The binder, a 73-residue helical minibinder, covers one face of a PIN domain-containing protein from Streptosporangiales. That face is built mainly from a target helix rich in charged and greasy side chains, with the edge of a nearby strand beside it. Every structure and every outcome below is a computed view of the interface, not a laboratory result.

Target sequence: MGRGGHEGHEGDGGGAPPGTDGQGRRVMEGCVLDTGALIALERRGKQQYLTALLRELGREGEIIVSAGSLAEAWRGTPRQAALAMLLRRPSTQVVEITVPVAKAIGVFLGLRQDGDDLVDAHVVMLARRHHVPVITTDPSDLRALDPKLTVLQI

Starting binder sequence: QKISIDPDYKEVLKDLGKVLKALQKKAKKGKLSKIMTKFLKQKQKAYEYYKKNPSKTAIYEIRAALRVLKKEL

Predicted complex (target, then binder):
Amino acid sequence: MGRGGHEGHEGDGGGAPPGTDGQGRRVMEGCVLDTGALIALERRGKQQYLTALLRELGREGEIIVSAGSLAEAWRGTPRQAALAMLLRRPSTQVVEITVPVAKAIGVFLGLRQDGDDLVDAHVVMLARRHHVPVITTDPSDLRALDPKLTVLQI
Amino acid sequence: QKISIDPDYKEVLKDLGKVLKALQKKAKKGKLSKIMTKFLKQKQKAYEYYKKNPSKTAIYEIRAALRVLKKEL
């Protein structure tokens, strides 16, 4: 399982409220990219906007990717150079689907009766665990799994 | 009372409106790439939505859009 979200709790040493960059601007501390967001990096306009969005979410924010999303998106072609670069960033964490994670996904899907997309389930669970938004090209499937999910659309 | 909007929201939204207006003029003169013209159209539609539907996350989308669009001025 991934680590909990960052608390941006710099008041003790830095004086800024939690979740800010020290200038009063609120900073989200990371995001989860779903399969669509990973594929979108192949299109220059989407790549430009995603890059800008990542900057607004903060330089310290983790980029969290389900290994399932990577499996769905990766093809190993030259068109995926931007995705390859993103995966090499120190801030990018690809989360494996271990046995405990797979069991948790199964339990999550079982509670939803109409959910059979294990990758979307893992994405939602990661966003919940880390308290971060999901960046997606199409929020509808994710919102069907979690209507309260915070999403940013690209 | 429980839901707060970033205090800069109105200011950054107003800035987005100004940038969109300037770039529409460039697009009509054929001075934007096809990719940026499509992006501009998408963000013009989003701008109308943000005016009517403030949200705690929209500020990030607006600021990201400004970062991309201002490069074209």
């Amino acid at each position: 399982m991934g680590r909990g979200g960052h608390e941006g709790h710099e008041g003790d040493g830095g004086g800024a409220p939690p979740g800010t960059d020290g200038q009063g601007r609120r900073v989200m501390e990371g995001c989860v990219l779903d399969t669509g967001a990973l594929i979108a990096l192949e299109r220059r306009g989407k790549q430009q906007y995603l890059t800008a969005l990542l900057r607004e979410l903060g330089r310290e924010g983790e980029i969290i990717v389900s290994a399932g999303s990577l499996a769905e998106a990766w093809r190993g072609t030259p068109r995926q150079a931007a995705l390859a670069m993103l995966l090499r960033r120190p801030s990018t964490q690809v989360v494996e689907i271990t046995v405990p994670v797979a069991k948790a996904i199964g339990v999550f899907l079982g509670l939803r009766q109409d959910g059979d997309d294990l990758v979307d389930a893992h994405v939602v669970m990661l966003a919940r665990r880390h308290h971060v938004p999901v960046i997606t090209t199409d929020p509808s499937d994710l919102r069907a799994l979690d209507p309260k999910l915070t999403v940013l659309q690209i | 009372q429980k839901i707060s909007i970033d205090p800069d929201y109105k200011e950054v939204l107003k800035d987005l409106g100004k940038v969109l207006k300037a770039l529409q003029k460039k697009a009509k003169k054929g001075k934007l790439s096809k990719i940026m013209t499509k992006f501009l159209k998408q963000k013009q539609k989003a701008y109308e939505y943000y005016k009517k539907n403030p949200s705690k996350t929209a500020i990030y989308e607006i600021r990201a859009a400004l970062r991309v669009l201002k490069k074209e001025l």

In the starting model, two binder helices did the work. From helix 2, Phe39 and Lys43 lay against the target's Tyr49. From helix 3, Tyr60, Glu61, Arg63, Ala64, Arg67 and Val68 ran along the target helix from Tyr49 to Leu57. Tyr60 also reached the target's Arg26 and Met28, and Glu61 reached Leu152 and Gln153 on the strand. This was the first parent sequence.

## Round 1: R67W/V68L

Both substitutions sat on binder helix 3. Arg67 lay over the target's Ala52 and Arg55 and formed a salt bridge with Glu56, while Val68 rested on Tyr49. For the R67W/V68L variant, predicted affinity for the target fell far below that of the parent sequence, which was kept. The model did not settle on a dependable placement, so there were no new contacts to read. Tryptophan cannot form the salt bridge with Glu56, which may have contributed, but the two changes were not separated.

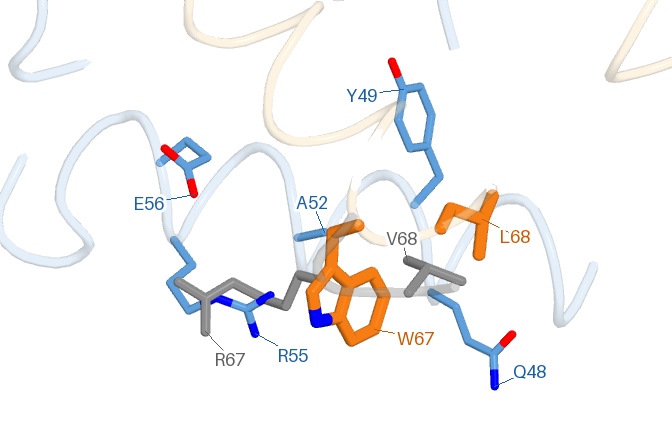
Close-up of R67W/V68L, with the old side chains in gray, the new ones in orange and the target's Gln48, Tyr49, Ala52, Arg55 and Glu56 in blue. In every panel, a dashed line is a polar contact in that particular model; some don't hold up in repeat predictions, and the text doesn't count them.

## Round 2: I35D

Ile35, on binder helix 2, made only slight contact with the target's Arg44 and Gly45. The substitution put a short acidic side chain there. The I35D variant showed poorer predicted binding, by a clear margin, and the parent sequence stood. The binder moved in the model, and Asp35 held no lasting contact with the target. A likely reason is that the charge found no partner in this placement to repay the loss of a greasy side chain.

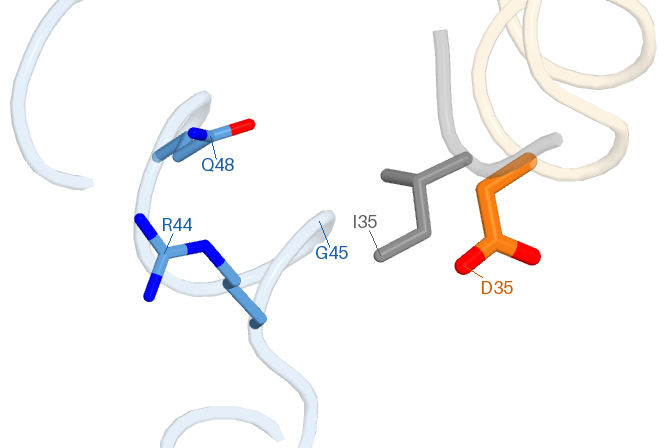
Close-up of I35D near the target's Arg44, Gly45 and Gln48.

## Round 3: K38L

Lys38, also on binder helix 2, had no lasting contact with the target. The substitution exchanged its positive charge for a greasy side chain of moderate size. K38L was predicted to make the binder much less sticky toward the target, and the parent sequence was retained. The model gave no trustworthy placement for the variant, and since Lys38 had touched nothing steadily before, the contacts do not explain the size of the drop.

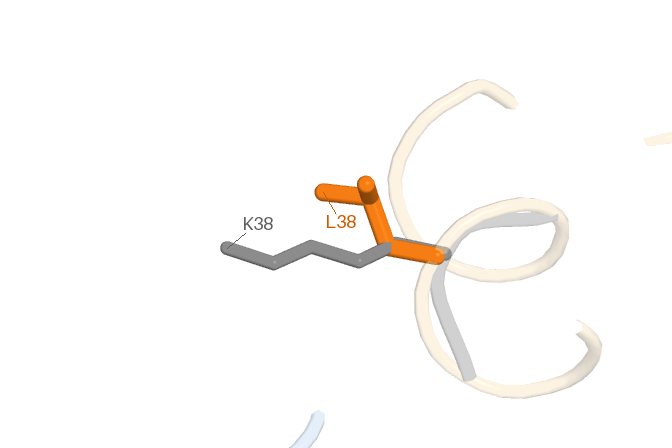
Close-up of K38L, with the variant laid onto the earlier design's pose and no target residue close enough to be drawn.

## Round 4: I35Q/F39M

This round paired two positions on binder helix 2. Ile35 grazed the target's Arg44 and Gly45, and Phe39 lay against Tyr49. For the I35Q/F39M variant, predicted affinity dropped far below that of the parent sequence, which carried on unchanged. No reliable interface emerged. Losing the aromatic ring that faced Tyr49 may have hurt, though glutamine at position 35 changed at the same time and could share the blame.

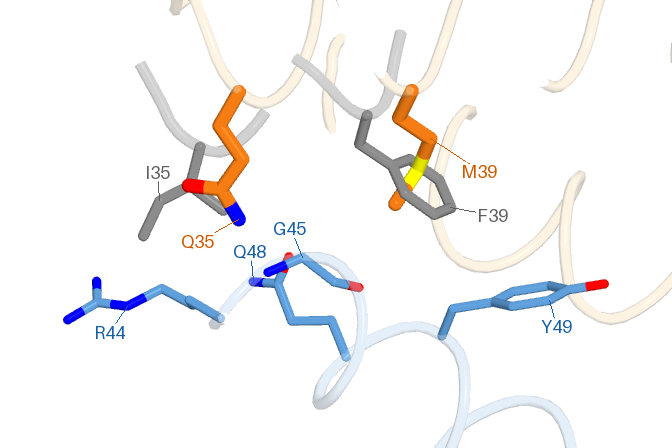
Close-up of I35Q/F39M near the target's Arg44, Gly45, Gln48 and Tyr49.

## Round 5: R63H/A65W

Arg63, on binder helix 3, lay against the target's Arg25 and Glu56, with the two arginines' like charges close together. Its near neighbor Ala65 just brushed Tyr49. The R63H/A65W variant showed much poorer predicted binding, and the parent sequence remained in place. The model could not place it with confidence. Tryptophan is far bulkier than alanine and may not have fitted so close to the target, but the pair leaves the cause open.

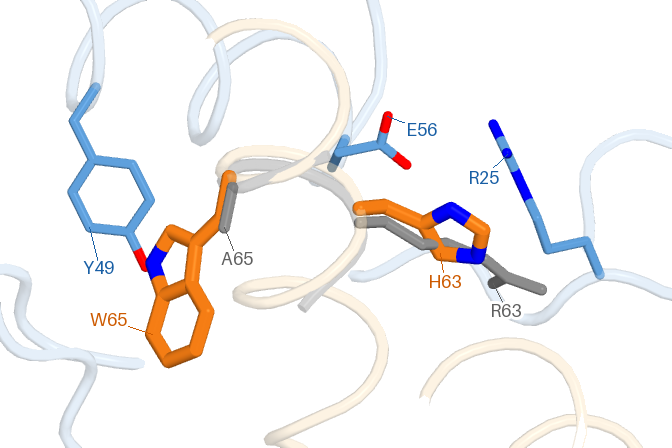
Close-up of R63H/A65W, with the variant laid onto the earlier design's pose near the target's Arg25, Tyr49 and Glu56.

## Round 6: E61R

Glu61, on binder helix 3, touched both parts of the target's surface. Its backbone hydrogen-bonded to Tyr49, while its side chain lay on Leu152 and hydrogen-bonded to the backbone of Gln153. The substitution reversed its charge. E61R was predicted to leave the binder far less sticky toward the target, so Glu61 was kept. No dependable pose was found. The longer, positively charged side chain probably could not take over the role of glutamate beside the strand.

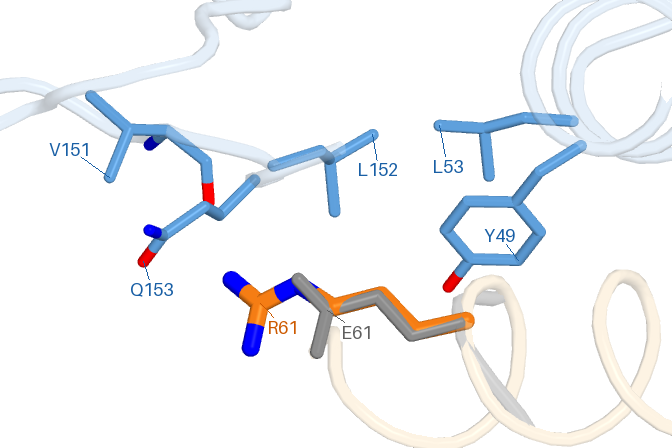
Close-up of E61R, with the variant laid onto the earlier design's pose near the target's Tyr49, Leu53, Val151, Leu152 and Gln153.

## Round 7: Y60H/A64L

Tyr60, on binder helix 3, hydrogen-bonded through its side chain to the backbone of the target's Arg26 and Met28, and lay on Met28, Glu56 and Leu57. One turn along, Ala64 nestled against Tyr49, Ala52 and Leu53. For the Y60H/A64L variant, predicted affinity fell a long way relative to the parent sequence, which was left as it was. The model offered no credible arrangement. Leucine may have been too large for the close contact alanine made, but histidine at position 60 could equally have done the damage.

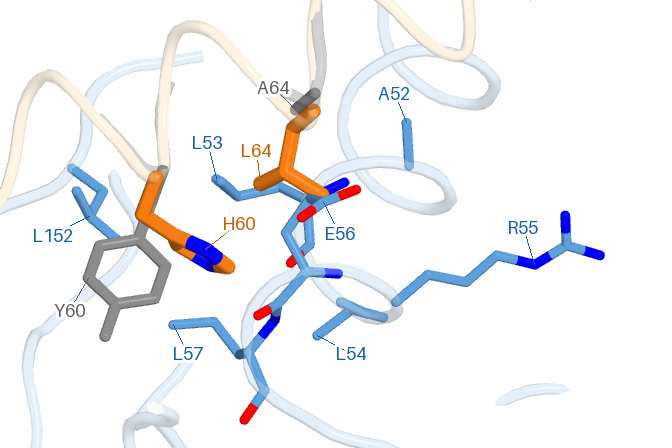
Close-up of Y60H/A64L, with the variant laid onto the earlier design's pose near the target's Ala52, Leu53, Leu54, Arg55, Glu56, Leu57 and Leu152.

## Round 8: I35D/Y60I

This round combined the aspartate at position 35 with a new residue at position 60. Ile35 had only grazed Arg44 and Gly45 of the target, while Tyr60 had bonded to the backbone of Arg26 and Met28 and covered Met28, Glu56 and Leu57. The I35D/Y60I variant showed far better predicted binding, and both substitutions were carried into the new parent sequence.

Asp35 now formed a salt bridge with the target's Arg43 and a side-chain hydrogen bond to the backbone of Gly45. Ile60 lay on Leu57 and Leu152. Elsewhere, the binder's Gln42 gained a hydrogen bond to Lys46, Val68 gained contact with Gln48, and Lys38 came near the like-charged Arg43. Since I35D alone had been predicted to weaken binding, the gain depended on Y60I or on the pair together; Y60I was not tried alone. Isoleucine probably suited the greasy patch, while aspartate now had an opposite charge to meet.

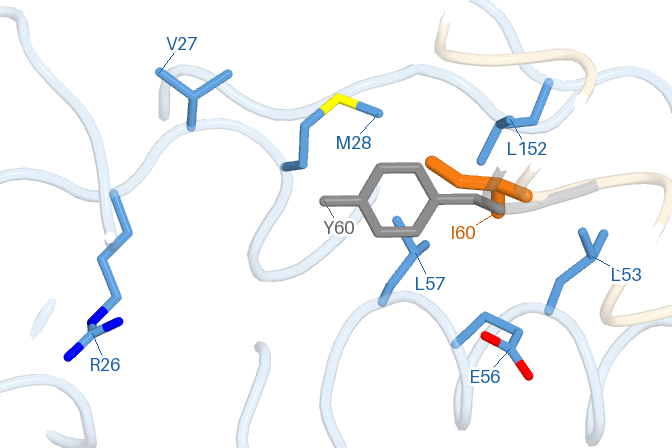
Close-up of Y60I near the target's Arg26, Val27, Met28, Leu53, Glu56, Leu57 and Leu152.

## Round 9: E61K/A65G

Glu61 still bonded through its backbone to the target's Tyr49 and through its side chain to the backbone of Gln153, and it lay on Leu152 and Gln153. Ala65 made faint contact with Tyr49. E61K/A65G was predicted to make the binder much less sticky toward the target, and neither change was kept. The binder shifted, leaving Lys61 with only Leu152, and Gln42 lost its bond to Lys46. Gly65 touched Tyr49 as faintly as alanine had. The contacts lost at position 61 are the likelier cause, although glycine may also have loosened the helix.

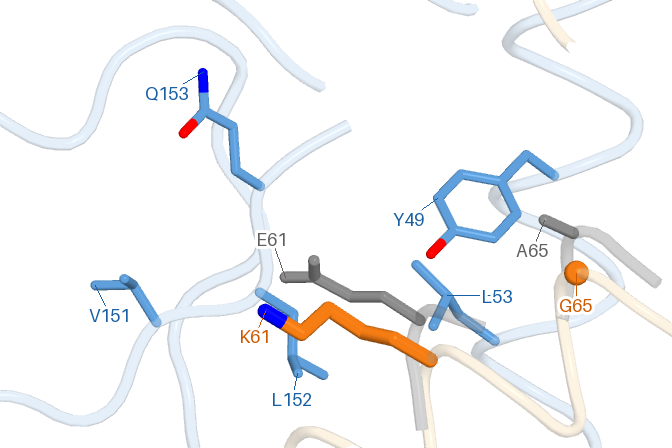
Close-up of E61K/A65G near the target's Tyr49, Leu53, Val151, Leu152 and Gln153.

## Round 10: M36N/F39Q

Met36, on binder helix 2, lightly touched the target's Gly45 and Gln48. Phe39 lay against Gly45 and Tyr49. For the M36N/F39Q variant, predicted affinity sank far below that of the parent sequence, which was retained. The binder moved, Asn36 lost lasting contact, and Gln39 only skimmed Gly45 and Gln48. The Asp35–Arg43 salt bridge disappeared, as did the bonds from Gln42 to Lys46 and from Lys43 to Tyr49. Two polar side chains probably could not replace the greasy contact here, but their separate effects are unknown.

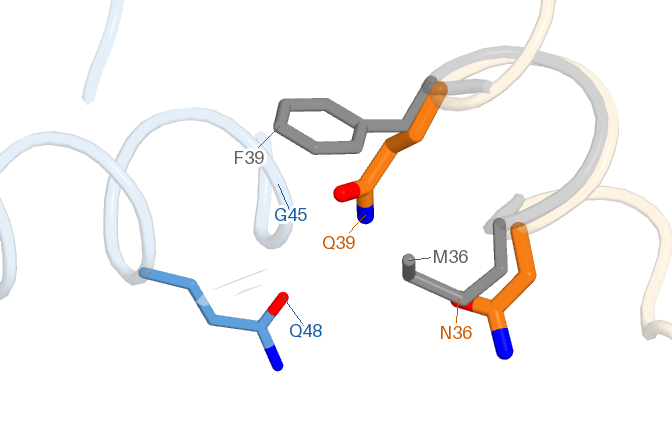
Close-up of M36N/F39Q, with the old binder laid onto the new pose near the target's Gly45 and Gln48.

## Round 11: M36S/V68I

Met36 made the same light contact with Gly45 and Gln48 of the target, and Val68 lay on Gln48 and Tyr49. The M36S/V68I variant showed poorer predicted binding, a clear but not drastic loss, and the parent sequence held. Ile68 kept its old contacts and added Ala52, and the binder's Thr57 reached Thr150. Against that, the pose shifted, Ser36 lost lasting contact and Gln42 lost its bond to Lys46. The small, polar serine may have given up useful greasy surface, but the pair does not settle it.

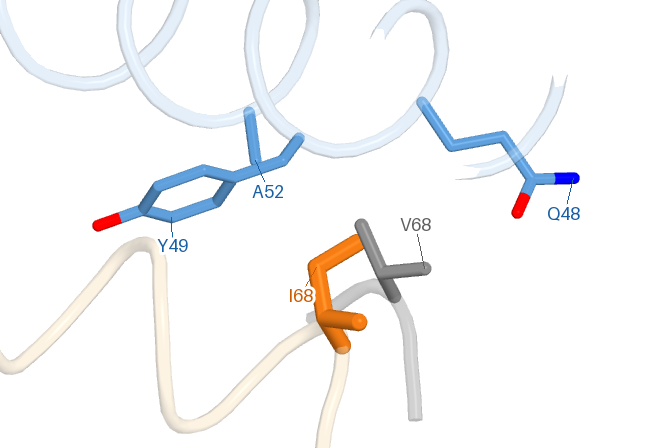
Close-up of V68I near the target's Gln48, Tyr49 and Ala52.

## Round 12: Q42E

Gln42, on binder helix 2, hydrogen-bonded to the target's Lys46. The substitution kept the side chain's size and shape but made it negative. Q42E was predicted to make the binder clearly stickier toward the target, and it joined the parent sequence. Glu42 formed salt bridges with both Arg43 and Lys46. Its charge probably suited these two positive residues better than a neutral amide did.

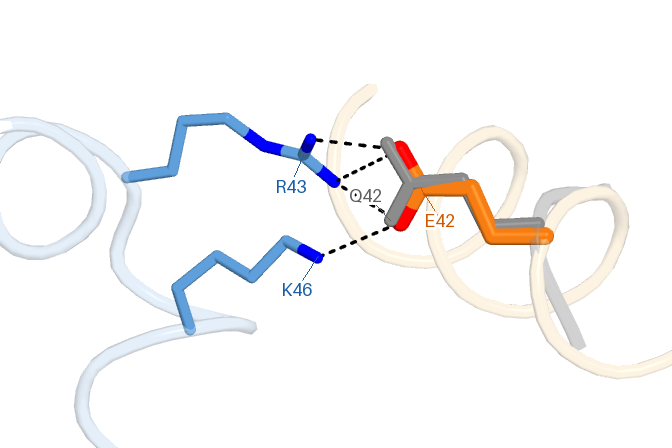
Close-up of Q42E near the target's Arg43 and Lys46.

## Round 13: E42M/K56V

Glu42 held its salt bridges with the target's Arg43 and Lys46, while Lys56, on binder helix 3, had no steady contact. For the E42M/K56V variant, predicted affinity fell far below that of the parent sequence, and both changes were dropped. Met42 only grazed Lys46 and Ile154. Val56 and Ile60 gained contact with Met28, but Glu61 lost its packing against Gln153. Losing the charge at position 42 is a plausible cause, though not one this pair isolates.

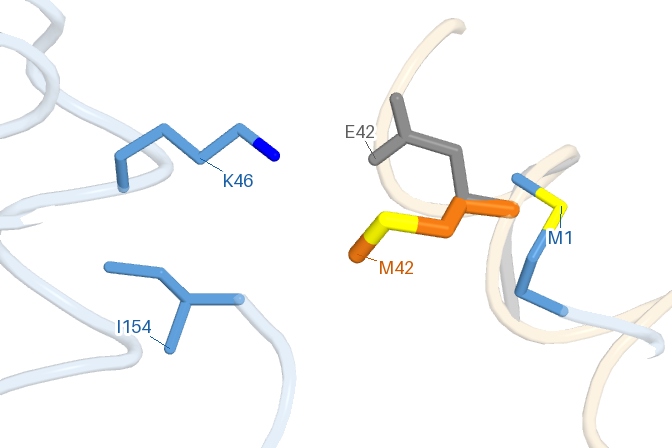
Close-up of E42M, with the old binder laid onto the new pose near the target's Met1, Lys46 and Ile154.

## Round 14: E42R

Here the same glutamate, paired with Arg43 and Lys46 of the target, was replaced by a positively charged residue. The E42R variant showed poorer predicted binding, by a clear margin, and Glu42 stayed. Arg42 sat close to the like-charged Lys46. Asp35 lost its bond to the backbone of Gly45, Lys38 its contact with Arg43, and Glu61 its packing on Gln153. Repulsion between positive charges probably explains much of the loss.

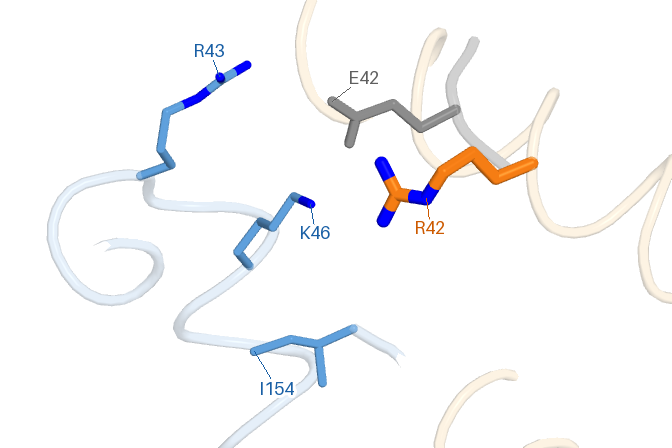
Close-up of E42R near the target's Arg43, Lys46 and Ile154.

## Round 15: F39G/E61M

Phe39 lay against the target's Tyr49. Glu61 bonded to Tyr49 through its backbone and to the backbone of Gln153 through its side chain, with packing on Leu152 and Gln153. F39G/E61M was predicted to make the binder much less sticky toward the target, and the parent sequence continued unchanged. Gly39 had no lasting contact. Met61 kept the backbone bond and lay on Tyr49, Leu53 and Leu152, but lost the link to Gln153. Asp35 also lost its contacts with Arg43 and Gly45. The missing aromatic ring and the missing carboxylate may each have contributed.

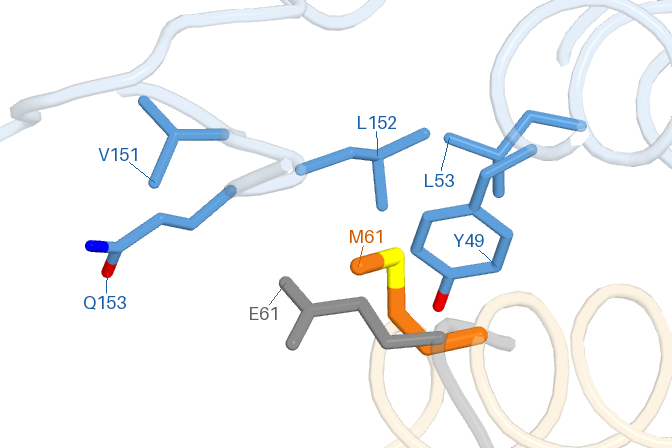
Close-up of E61M near the target's Tyr49, Leu53, Val151, Leu152 and Gln153.

## Round 16: K56R/R67H

Lys56 had no steady contact with the target. Arg67 lay on Ala52 and Arg55 and formed a salt bridge with Glu56. For the K56R/R67H variant, predicted affinity stayed level with the parent sequence, which was not replaced. Arg56 still touched nothing steadily. His67 lay on Arg55 and hydrogen-bonded to Glu56, giving up the contact with Ala52. Keeping a polar link to Glu56 may have been enough to hold binding steady.

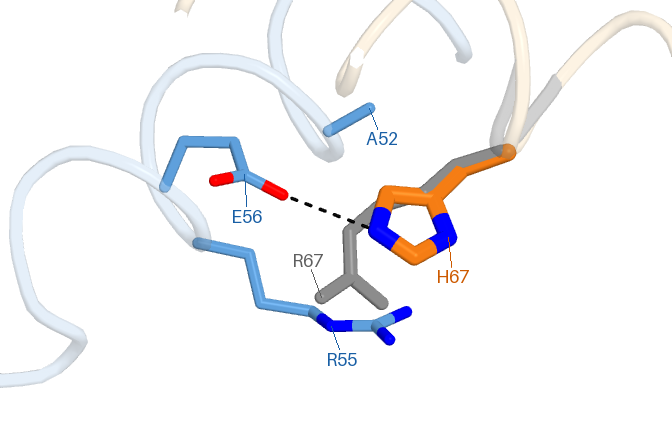
Close-up of R67H near the target's Ala52, Arg55 and Glu56.

## What this target wants from a binder

The best design overall was the parent sequence set in round 12, which carried I35D, Y60I and Q42E. Its predicted binding was far better than that of the starting binder.

Final binder sequence: QKISIDPDYKEVLKDLGKVLKALQKKAKKGKLSKDMTKFLKEKQKAYEYYKKNPSKTAIIEIRAALRVLKKEL

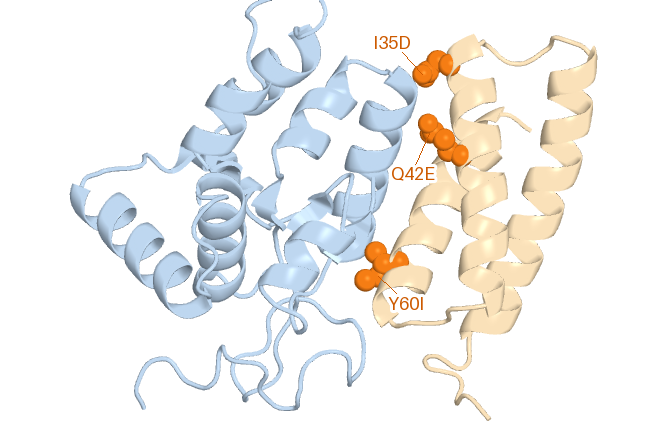
The whole final complex, with the target in pale blue, the binder in pale orange and the side chains that differ from the start shown as orange spheres.

The predictions favored a binder whose helix 2 met the target's positive patch with negative charge. At position 42, glutamate did better than glutamine, and arginine did worse than glutamate; methionine also fared badly, though alongside K56V. Aspartate at position 35 helped only in company with isoleucine at position 60, so the two are best treated as a set. Isoleucine there offered a greasy surface to Leu57 and Leu152.

Position 61 favored glutamate, which joined the target helix to the strand. Arginine alone was strongly unfavorable, and lysine and methionine failed in pairs. Position 39 appeared to want phenylalanine against Tyr49, since methionine, glutamine and glycine all coincided with large losses, though never alone. Position 67 seemed to need a polar partner for Glu56: arginine served, and histidine held level in its pair.

Small residues at positions 64 and 65 are the cautious choice, because larger ones appeared only in pairs that did badly. Lys38 is also best left alone, although the contacts do not say why. Above all, the predictions advise against adding positive charge beside Lys46 or giving up the glutamate that faces Gln153.